The target was a NUDIX domain-containing protein from Candidatus Binataceae.

Target sequence: MAEHRFYFGAHAAIAHEGKILILKRAPEMTYRPGCWDLPGGHLALGESIEECLLREIVEETGLAAEIDRIVALHKTPEDPYIQALYACRLHGEPGPVRLRPYEHTGYRWVTVAELPSVGELIPYLGGIIRRGLLEYIR

Starting minibinder sequence: SRYRVERVSAEEMEEILEELKDREFDGEVREVEDGEEVYIYVDGEDDDEPERVFVIPLDDFLKVLR

Predicted complex (target, then binder):
């Protein structure tokens, strides 16, 4: 009998001076091309969620970040993954963000108040914002 | 509308998450006197059903993620 497993994604709210980093999904992506997203990815076998998240942050942005804590979860009906959101901060001043252009074509540092106006957000992030779960970022 | 708060074990949370696989829900992590707890909010399926809230200690919830 196959084991039941939950599909989890982990995403980083990387905060610096009251702003968070958002990434624009490339037009070539199958899921939600062109939407604004956070750094992160899906949990692989043999990895802890936190190991996965730190790896994805470096791979997608080139930044070195610390995970502070898990702050939120969201499940969208059409998404098989439960998305976990982690509060993260940088080890120091942000360096340049280095993107993988086949995954993300742009980035911005924005305040939480700016998020509803940046363009189309990936659904899990929209849900988290609507419940006010990013308001701890100042 | 009314809601019910249910404290659940890790095993119960696994069953709940399985049942919610095609549903929208949100979770919030709160600091409480004895550490941190996860609150899972699930809207009712229609206007006549209340919001349900499931609460579990963070450490027990993390067992579900593994």
């Amino acid at each position: 009998m196959a084991e039941h497993r939950f599909y989890f994604g982990a995403h980083a709210a990387i905060a610096h001076e009251g702003k968070i980093l958002i990434l624009k999904r490339a037009p070539e992506m199958t899921y939600r091309p062109g939407c604004w997203d956070l750094p992160g990815g899906h949990l692989a076998l043999g990895e802890s969620i936190e190991e996965c998240l730190l790896r994805e942050i470096v791979e997608e942005t080139g930044l070195a970040a610390e995970i502070d804590r898990i702050v939120a979860l969201h499940k969208t009906p059409e998404d098989p993954y439960i998305q976990a959101l982690y509060a993260c901060r940088l080890h120091g001043e942000p360096g340049p963000v280095r993107l993988r252009p086949y995954e993300h074509t742009g980035y911005r540092w924005v305040t939480v108040a700016e998020l509803p106006s940046v363009g189309e957000l990936i659904p899990y992030l929209g849900g988290i914002i609507r419940r006010g779960l990013l308001e701890y970022i100042r | 509308s009314r809601y019910r708060v249910e404290r659940v074990s890790a095993e119960e949370m696994e069953e709940i998450l399985e049942e919610l696989k095609d549903r929208e829900f949100d979770g919030e992590v709160r600091e409480v006197e004895d550490g941190e707890e996860v609150y899972i909010y699930v809207d009712g399926e229609d206007d006549d059903e209340p919001e349900r809230v499931f609460v579990i200690p963070l450490d027990d919830f993390l067992k579900v993620l593994r």

None of these binders was made or assayed; all structures and binding outcomes are predictions.

## Round 1: Lys21

The binder mutation p.Lys21Asn reduced predicted binding, so the starting design remained the incumbent. The loop kept its backbone hydrogen bond to target Lys75, leaving no local explanation, although binder Leu58 lost contact with target Ile70.

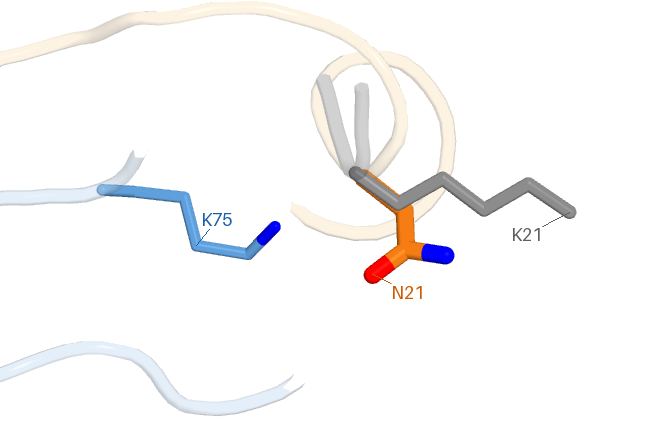
p.Lys21Asn beside target Lys75, with the old side chain in gray, the new in orange and the target in blue. The close-ups each come from a single predicted structure, whose polar contacts are dashed; the description keeps to bonds found in a majority of the models.

## Round 2: Arg23 and Gly27

With p.Arg23Glu/p.Gly27Ala, predicted binding improved, and the variant became the incumbent. Ala27 preserved the backbone pairing with target Leu73 and added packing against it, plausibly through its methyl group. Glu23 formed a backbone hydrogen bond to target Lys75, which arginine had only grazed, and binder Asp22 gained one to target Glu78. Some contacts lapsed, including that of binder Phe25 with target Ile82. Neither mutation could be credited alone.

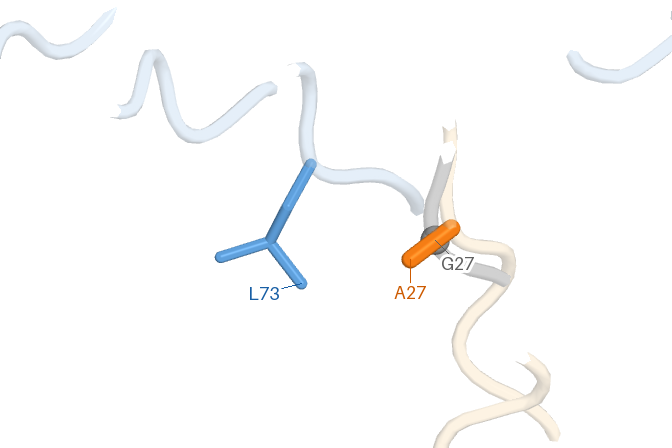
p.Gly27Ala beside target Leu73.

## Round 3: Glu14 and Leu65

The pair p.Glu14Gln/p.Leu65Glu greatly reduced predicted binding. Position 14 gave up only a marginal contact with target Arg5. In the second helix, Glu65 still lay against target Phe6, Phe8 and Ile82 but lost leucine's backbone hydrogen bond to Phe6. Placing a charge on this nonpolar patch was probably costly, though its effect was not isolated.

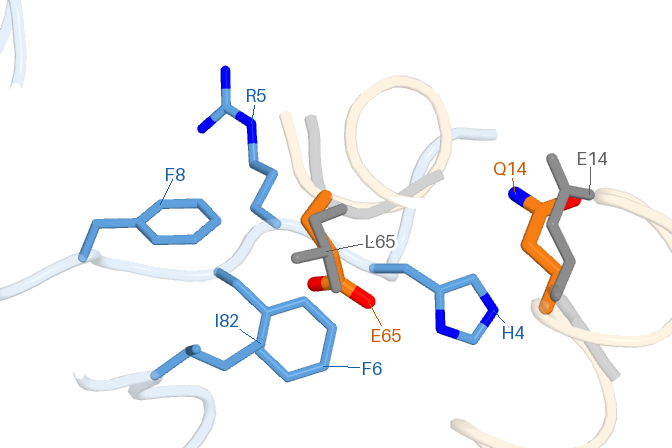
p.Glu14Gln/p.Leu65Glu with target His4, Arg5, Phe6, Phe8 and Ile82.

## Round 4: Tyr41

By the model, p.Tyr41Trp made the design less likely to bind. Either ring on this second-strand residue rested against target Arg131, and binder Val38 gained contact with target Leu73, so the contacts did not explain the decline.

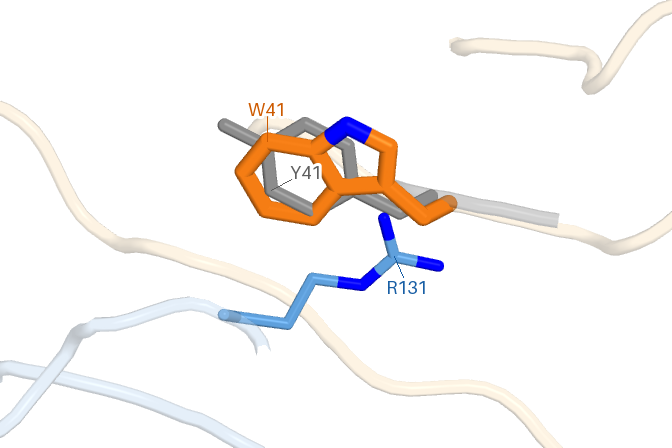
p.Tyr41Trp next to target Arg131.

## Round 5: Arg66

After p.Arg66Gln, predicted binding was essentially unchanged, and the incumbent was retained. The binder's last residue only brushed target His4 and Arg5 in either form, suggesting that its charge contributed little.

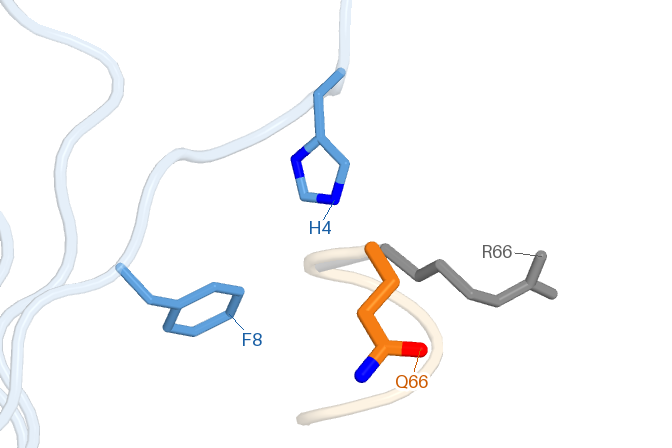
p.Arg66Gln with target His4 and Phe8.

## Round 6: Glu28

With p.Glu28Val, the modelled interface deteriorated sharply. Valine preserved this first-strand position's contact with target Leu133, but the salt bridge between binder Asp43 and target Arg131 disappeared. The damage may therefore have been indirect.

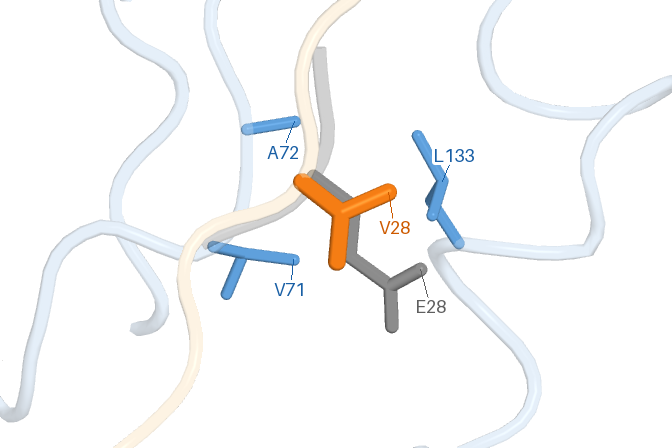
p.Glu28Val alongside target Val71, Ala72 and Leu133.

## Round 7: Leu58

The mutation p.Leu58Ala left the design far less likely to bind, by the model. Leu58, in the second helix, had lain against target Ile70, whereas the variant could not be placed reliably. Shortening the side chain may have removed hydrophobic support from the interface or the binder's own fold.

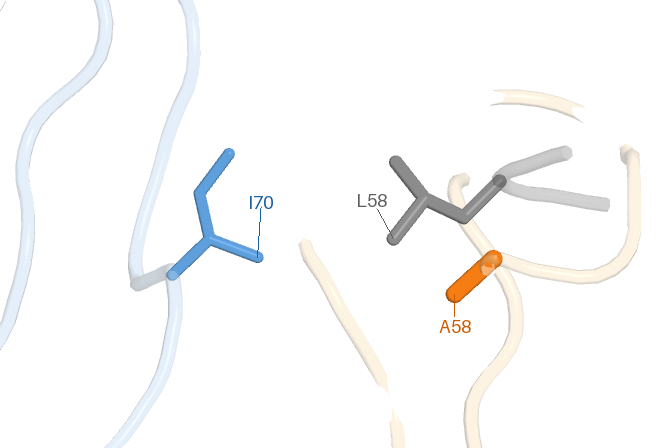
p.Leu58Ala near target Ile70.

## Round 8: Arg66

The charge reversal p.Arg66Glu left predicted binding about the same and was not adopted. Faint contacts with target His4 and Arg5 gave way to no lasting interaction, again suggesting a peripheral role for this side chain.

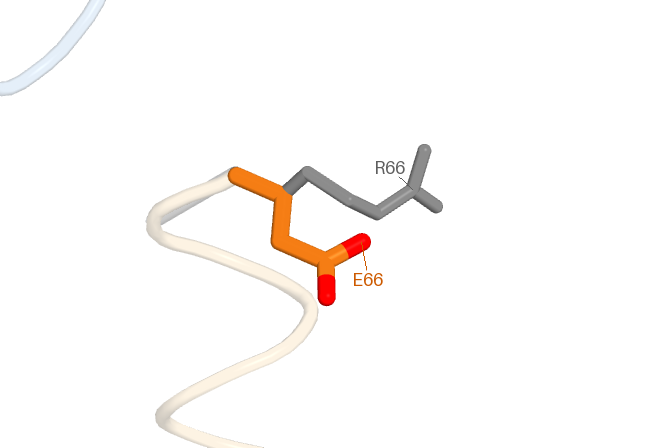
p.Arg66Glu, with no target residue close enough to draw.

## Round 9: Asp26

With p.Asp26Lys, predicted binding was severely reduced. In the first strand, Asp26 had hydrogen-bonded to target His74 and nestled against Gly127 and Arg131. The variant's position on the target was uncertain, but a long, positive side chain would probably suit this arginine-bearing surface poorly.

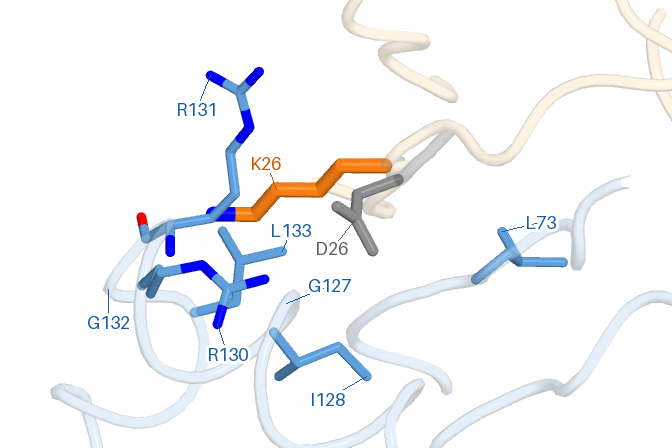
p.Asp26Lys laid onto the incumbent's pose, near target Leu73, Gly127, Arg130 and Arg131.

## Round 10: Ala27 and Arg66

Combining p.Ala27Val/p.Arg66Gln greatly reduced predicted binding, and no dependable arrangement of the complex emerged. Because Gln66 had been neutral alone, valine was the likely cause. Its branched side chain may have crowded the spot where alanine both touched target Leu73 and paired with its backbone.

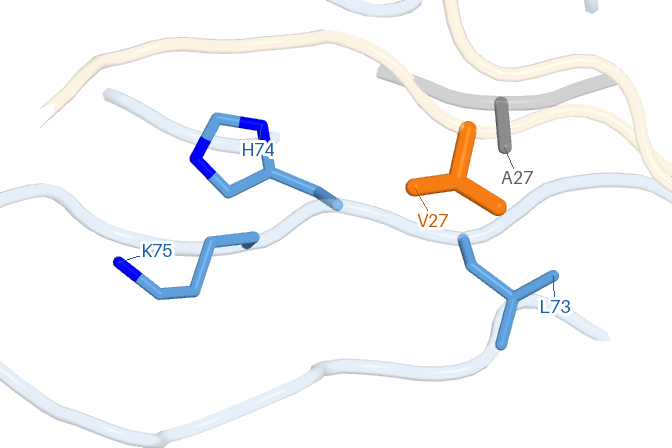
p.Ala27Val overlaid on the incumbent's pose, with target Leu73, His74 and Lys75.

## Round 11: Glu23 and Glu28

The p.Glu23Val/p.Glu28Asp variant was much less likely to bind, by the model. Glu23 had made a backbone hydrogen bond to target Lys75, and Glu28 had met target Leu133. Aspartate keeps the charge but shortens the reach; without a trustworthy placement, however, blame could not be assigned to either mutation.

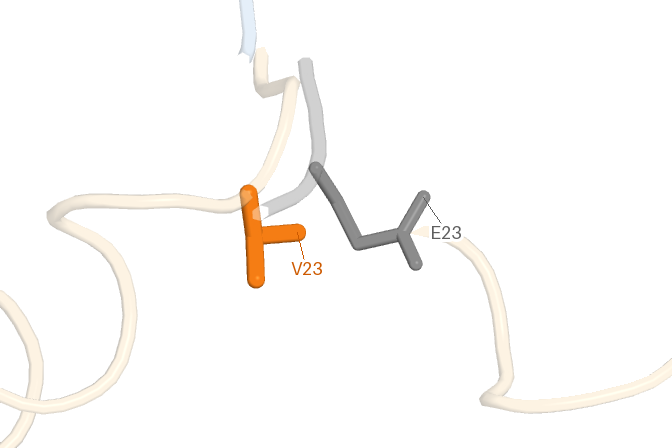
p.Glu23Val, with no target residue near enough to show.

## Round 12: Val29

Following p.Val29Leu, predicted binding was strongly reduced. Val29, in the first strand, had fitted against target Ile70 and Val71 while pairing with the latter's backbone. The variant found no well-defined orientation. Since leucine is also hydrophobic, valine's compact shape or its preference for strands probably mattered.

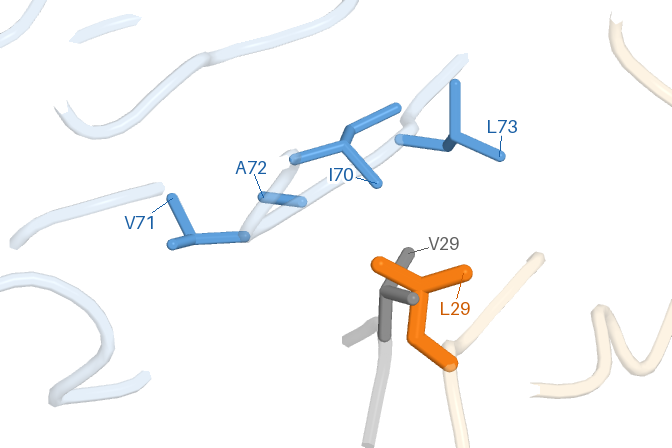
p.Val29Leu beside target Ile70, Val71, Ala72 and Leu73.

## Round 13: Lys21 and Leu65

With p.Lys21Ala/p.Leu65Tyr, the modelled interface deteriorated greatly. Ala21 retained the backbone hydrogen bond to target Lys75. Tyr65 stayed against target Phe6, Phe8 and Ile82 but, like glutamate earlier, lost the backbone bond to Phe6; binder Asp22 also lost its bond to target Glu78. The patch may prefer an aliphatic side chain, although Ala21 could have contributed.

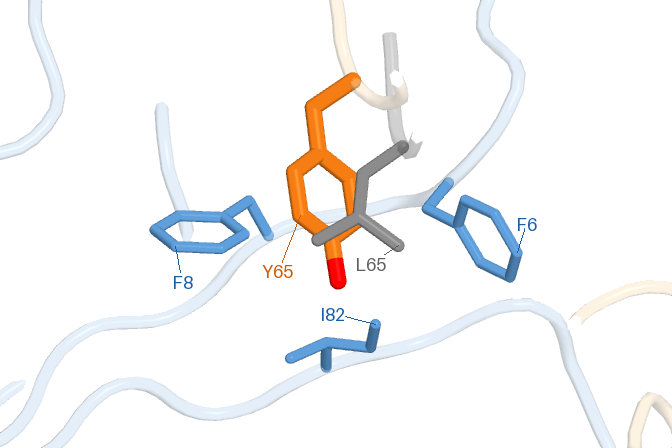
p.Leu65Tyr among target Phe6, Phe8 and Ile82.

## Round 14: Asp43

The loop mutation p.Asp43Tyr sharply reduced predicted binding and left the binder's placement unresolved. Aspartate had formed a salt bridge with target Arg131, which a neutral ring cannot reproduce. As in round 6, the result suggested that this charge pairing mattered.

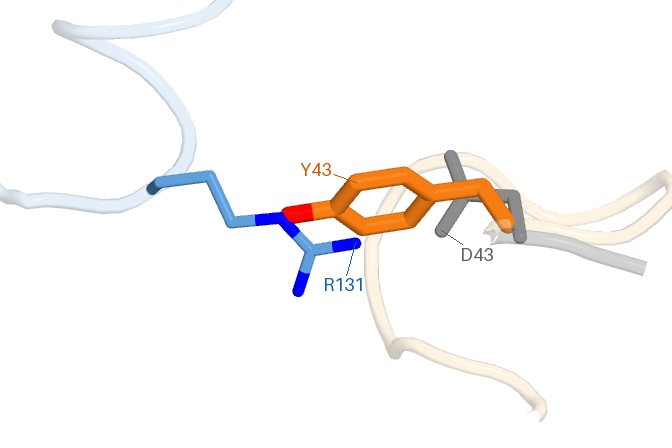
p.Asp43Tyr superposed on the incumbent's pose, with target Arg131.

## Round 15: Glu28 and Val29

By the model, p.Glu28Ile/p.Val29Trp made binding far less likely. The original residues had contacted target Leu133, Ile70 and Val71, whereas the variant yielded no convincing complex. Lost charge at position 28 and excess bulk at position 29 were both plausible causes.

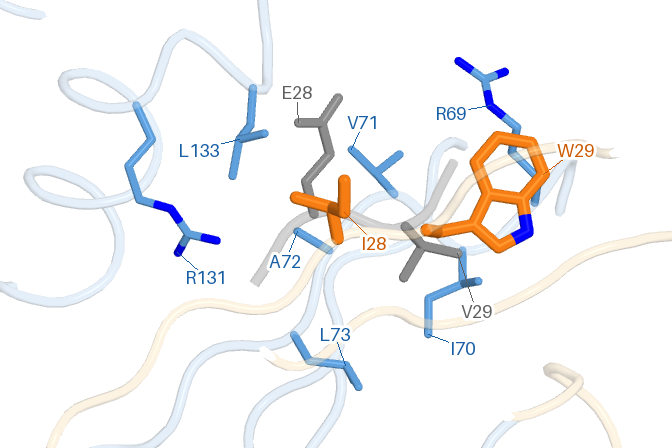
p.Glu28Ile/p.Val29Trp with target Arg69 through Leu73, Arg131 and Leu133.

## Round 16: Leu20 and Val64

The helix mutations p.Leu20Trp/p.Val64Tyr reduced predicted binding by a wide margin. Position 20 remained in glancing contact with target Lys75. Tyr64 lost valine's backbone hydrogen bond to target Arg5 and only skimmed His4 and Phe6. Neither large ring gained substantial target contact, and either might have disturbed the binder's fold.

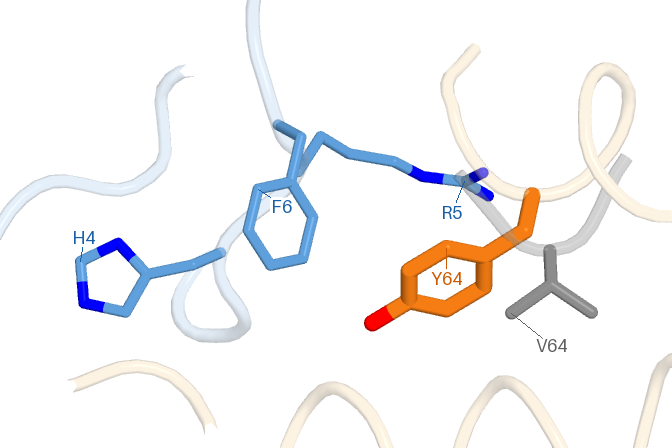
p.Val64Tyr near target His4, Arg5 and Phe6.

## Round 17: Phe25

With p.Phe25Trp, the modelled interface improved, giving a new incumbent. Tryptophan kept this first-strand position's backbone pairing and packing with target Lys75 and also reached Ile82. Its larger ring probably covered this nonpolar surface better. Further along, binder Glu31 gained a salt bridge to target Arg69.

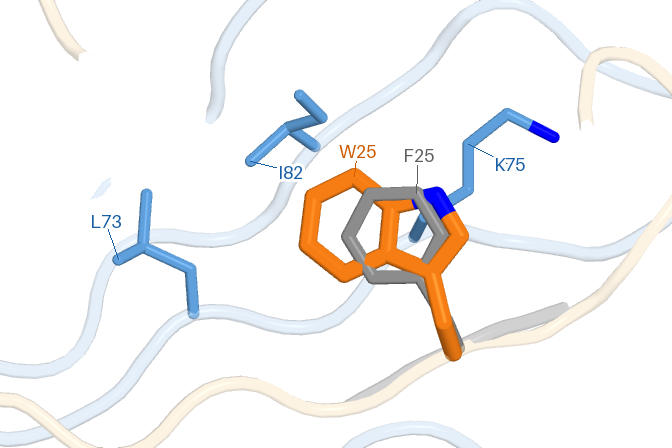
p.Phe25Trp with target Leu73, Lys75 and Ile82.

## Round 18: Glu36

The second-strand mutation p.Glu36Ile improved predicted binding and was kept. Glutamate had lightly touched target Arg69 and Ile70, while isoleucine made no persistent contact, so any benefit was presumably indirect. Binder Trp25 gained packing with target Leu73 and His74, as did binder Glu14 with target Phe6. Meanwhile, binder Asp22 and Glu23 lost their backbone bonds to the target, and Ala27 its packing with target Leu73.

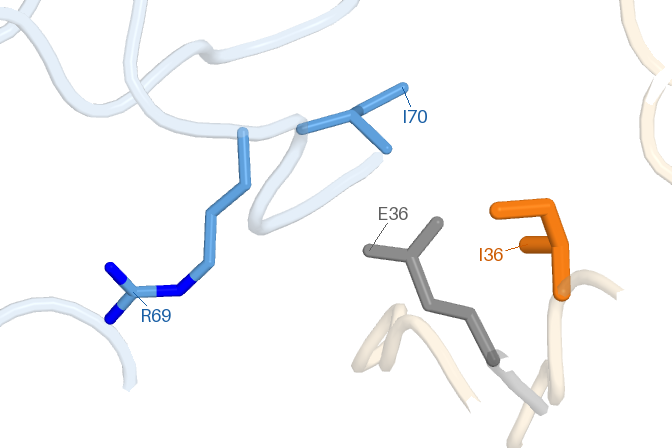
p.Glu36Ile with target Arg69 and Ile70.

## The resulting design

The best design carried p.Arg23Glu/p.Phe25Trp/p.Gly27Ala/p.Glu36Ile. By the model, it was far more likely to bind than the starting design, and its interface was predicted with confidence.

Final sequence: SRYRVERVSAEEMEEILEELKDEEWDAEVREVEDGIEVYIYVDGEDDDEPERVFVIPLDDFLKVLR

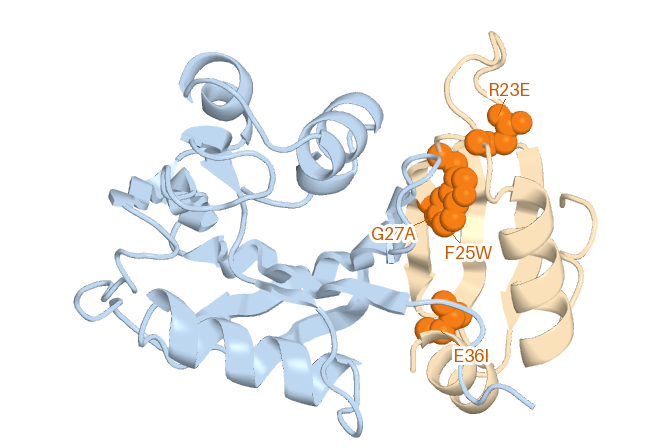
The final complex, with the target in pale blue, the binder in pale orange and the mutated side chains as orange spheres.

The predictions favored a binder strand paired with the target's own, binder residues 25, 27 and 29 hydrogen-bonding to the backbone of target Lys75, Leu73 and Val71. The preferred side chains were a broad tryptophan at 25, a small alanine at 27 and a compact valine at 29. They also favored keeping the binder's acidic residues near the target's arginine-bearing helix: Asp26 by target His74 and Arg131, Glu28 by Leu133, and Asp43, whose salt bridge ended on target Arg130. Binder Tyr41 was preferred to tryptophan against target Arg131.

Hydrophobic helix residues completed the modelled interface, with binder Leu17 on target Phe6, Phe61 on target Ile70, and Leu65 on target Phe8 and Ile49. Position 66 tolerated changes of charge. The predictions argued against shortening Leu58, replacing the acidic residues at 26, 28 or 43, and going beyond alanine's size at 27 or valine's at 29. On the weaker evidence of paired mutations, they also disfavored a charged or bulky polar side chain at 65.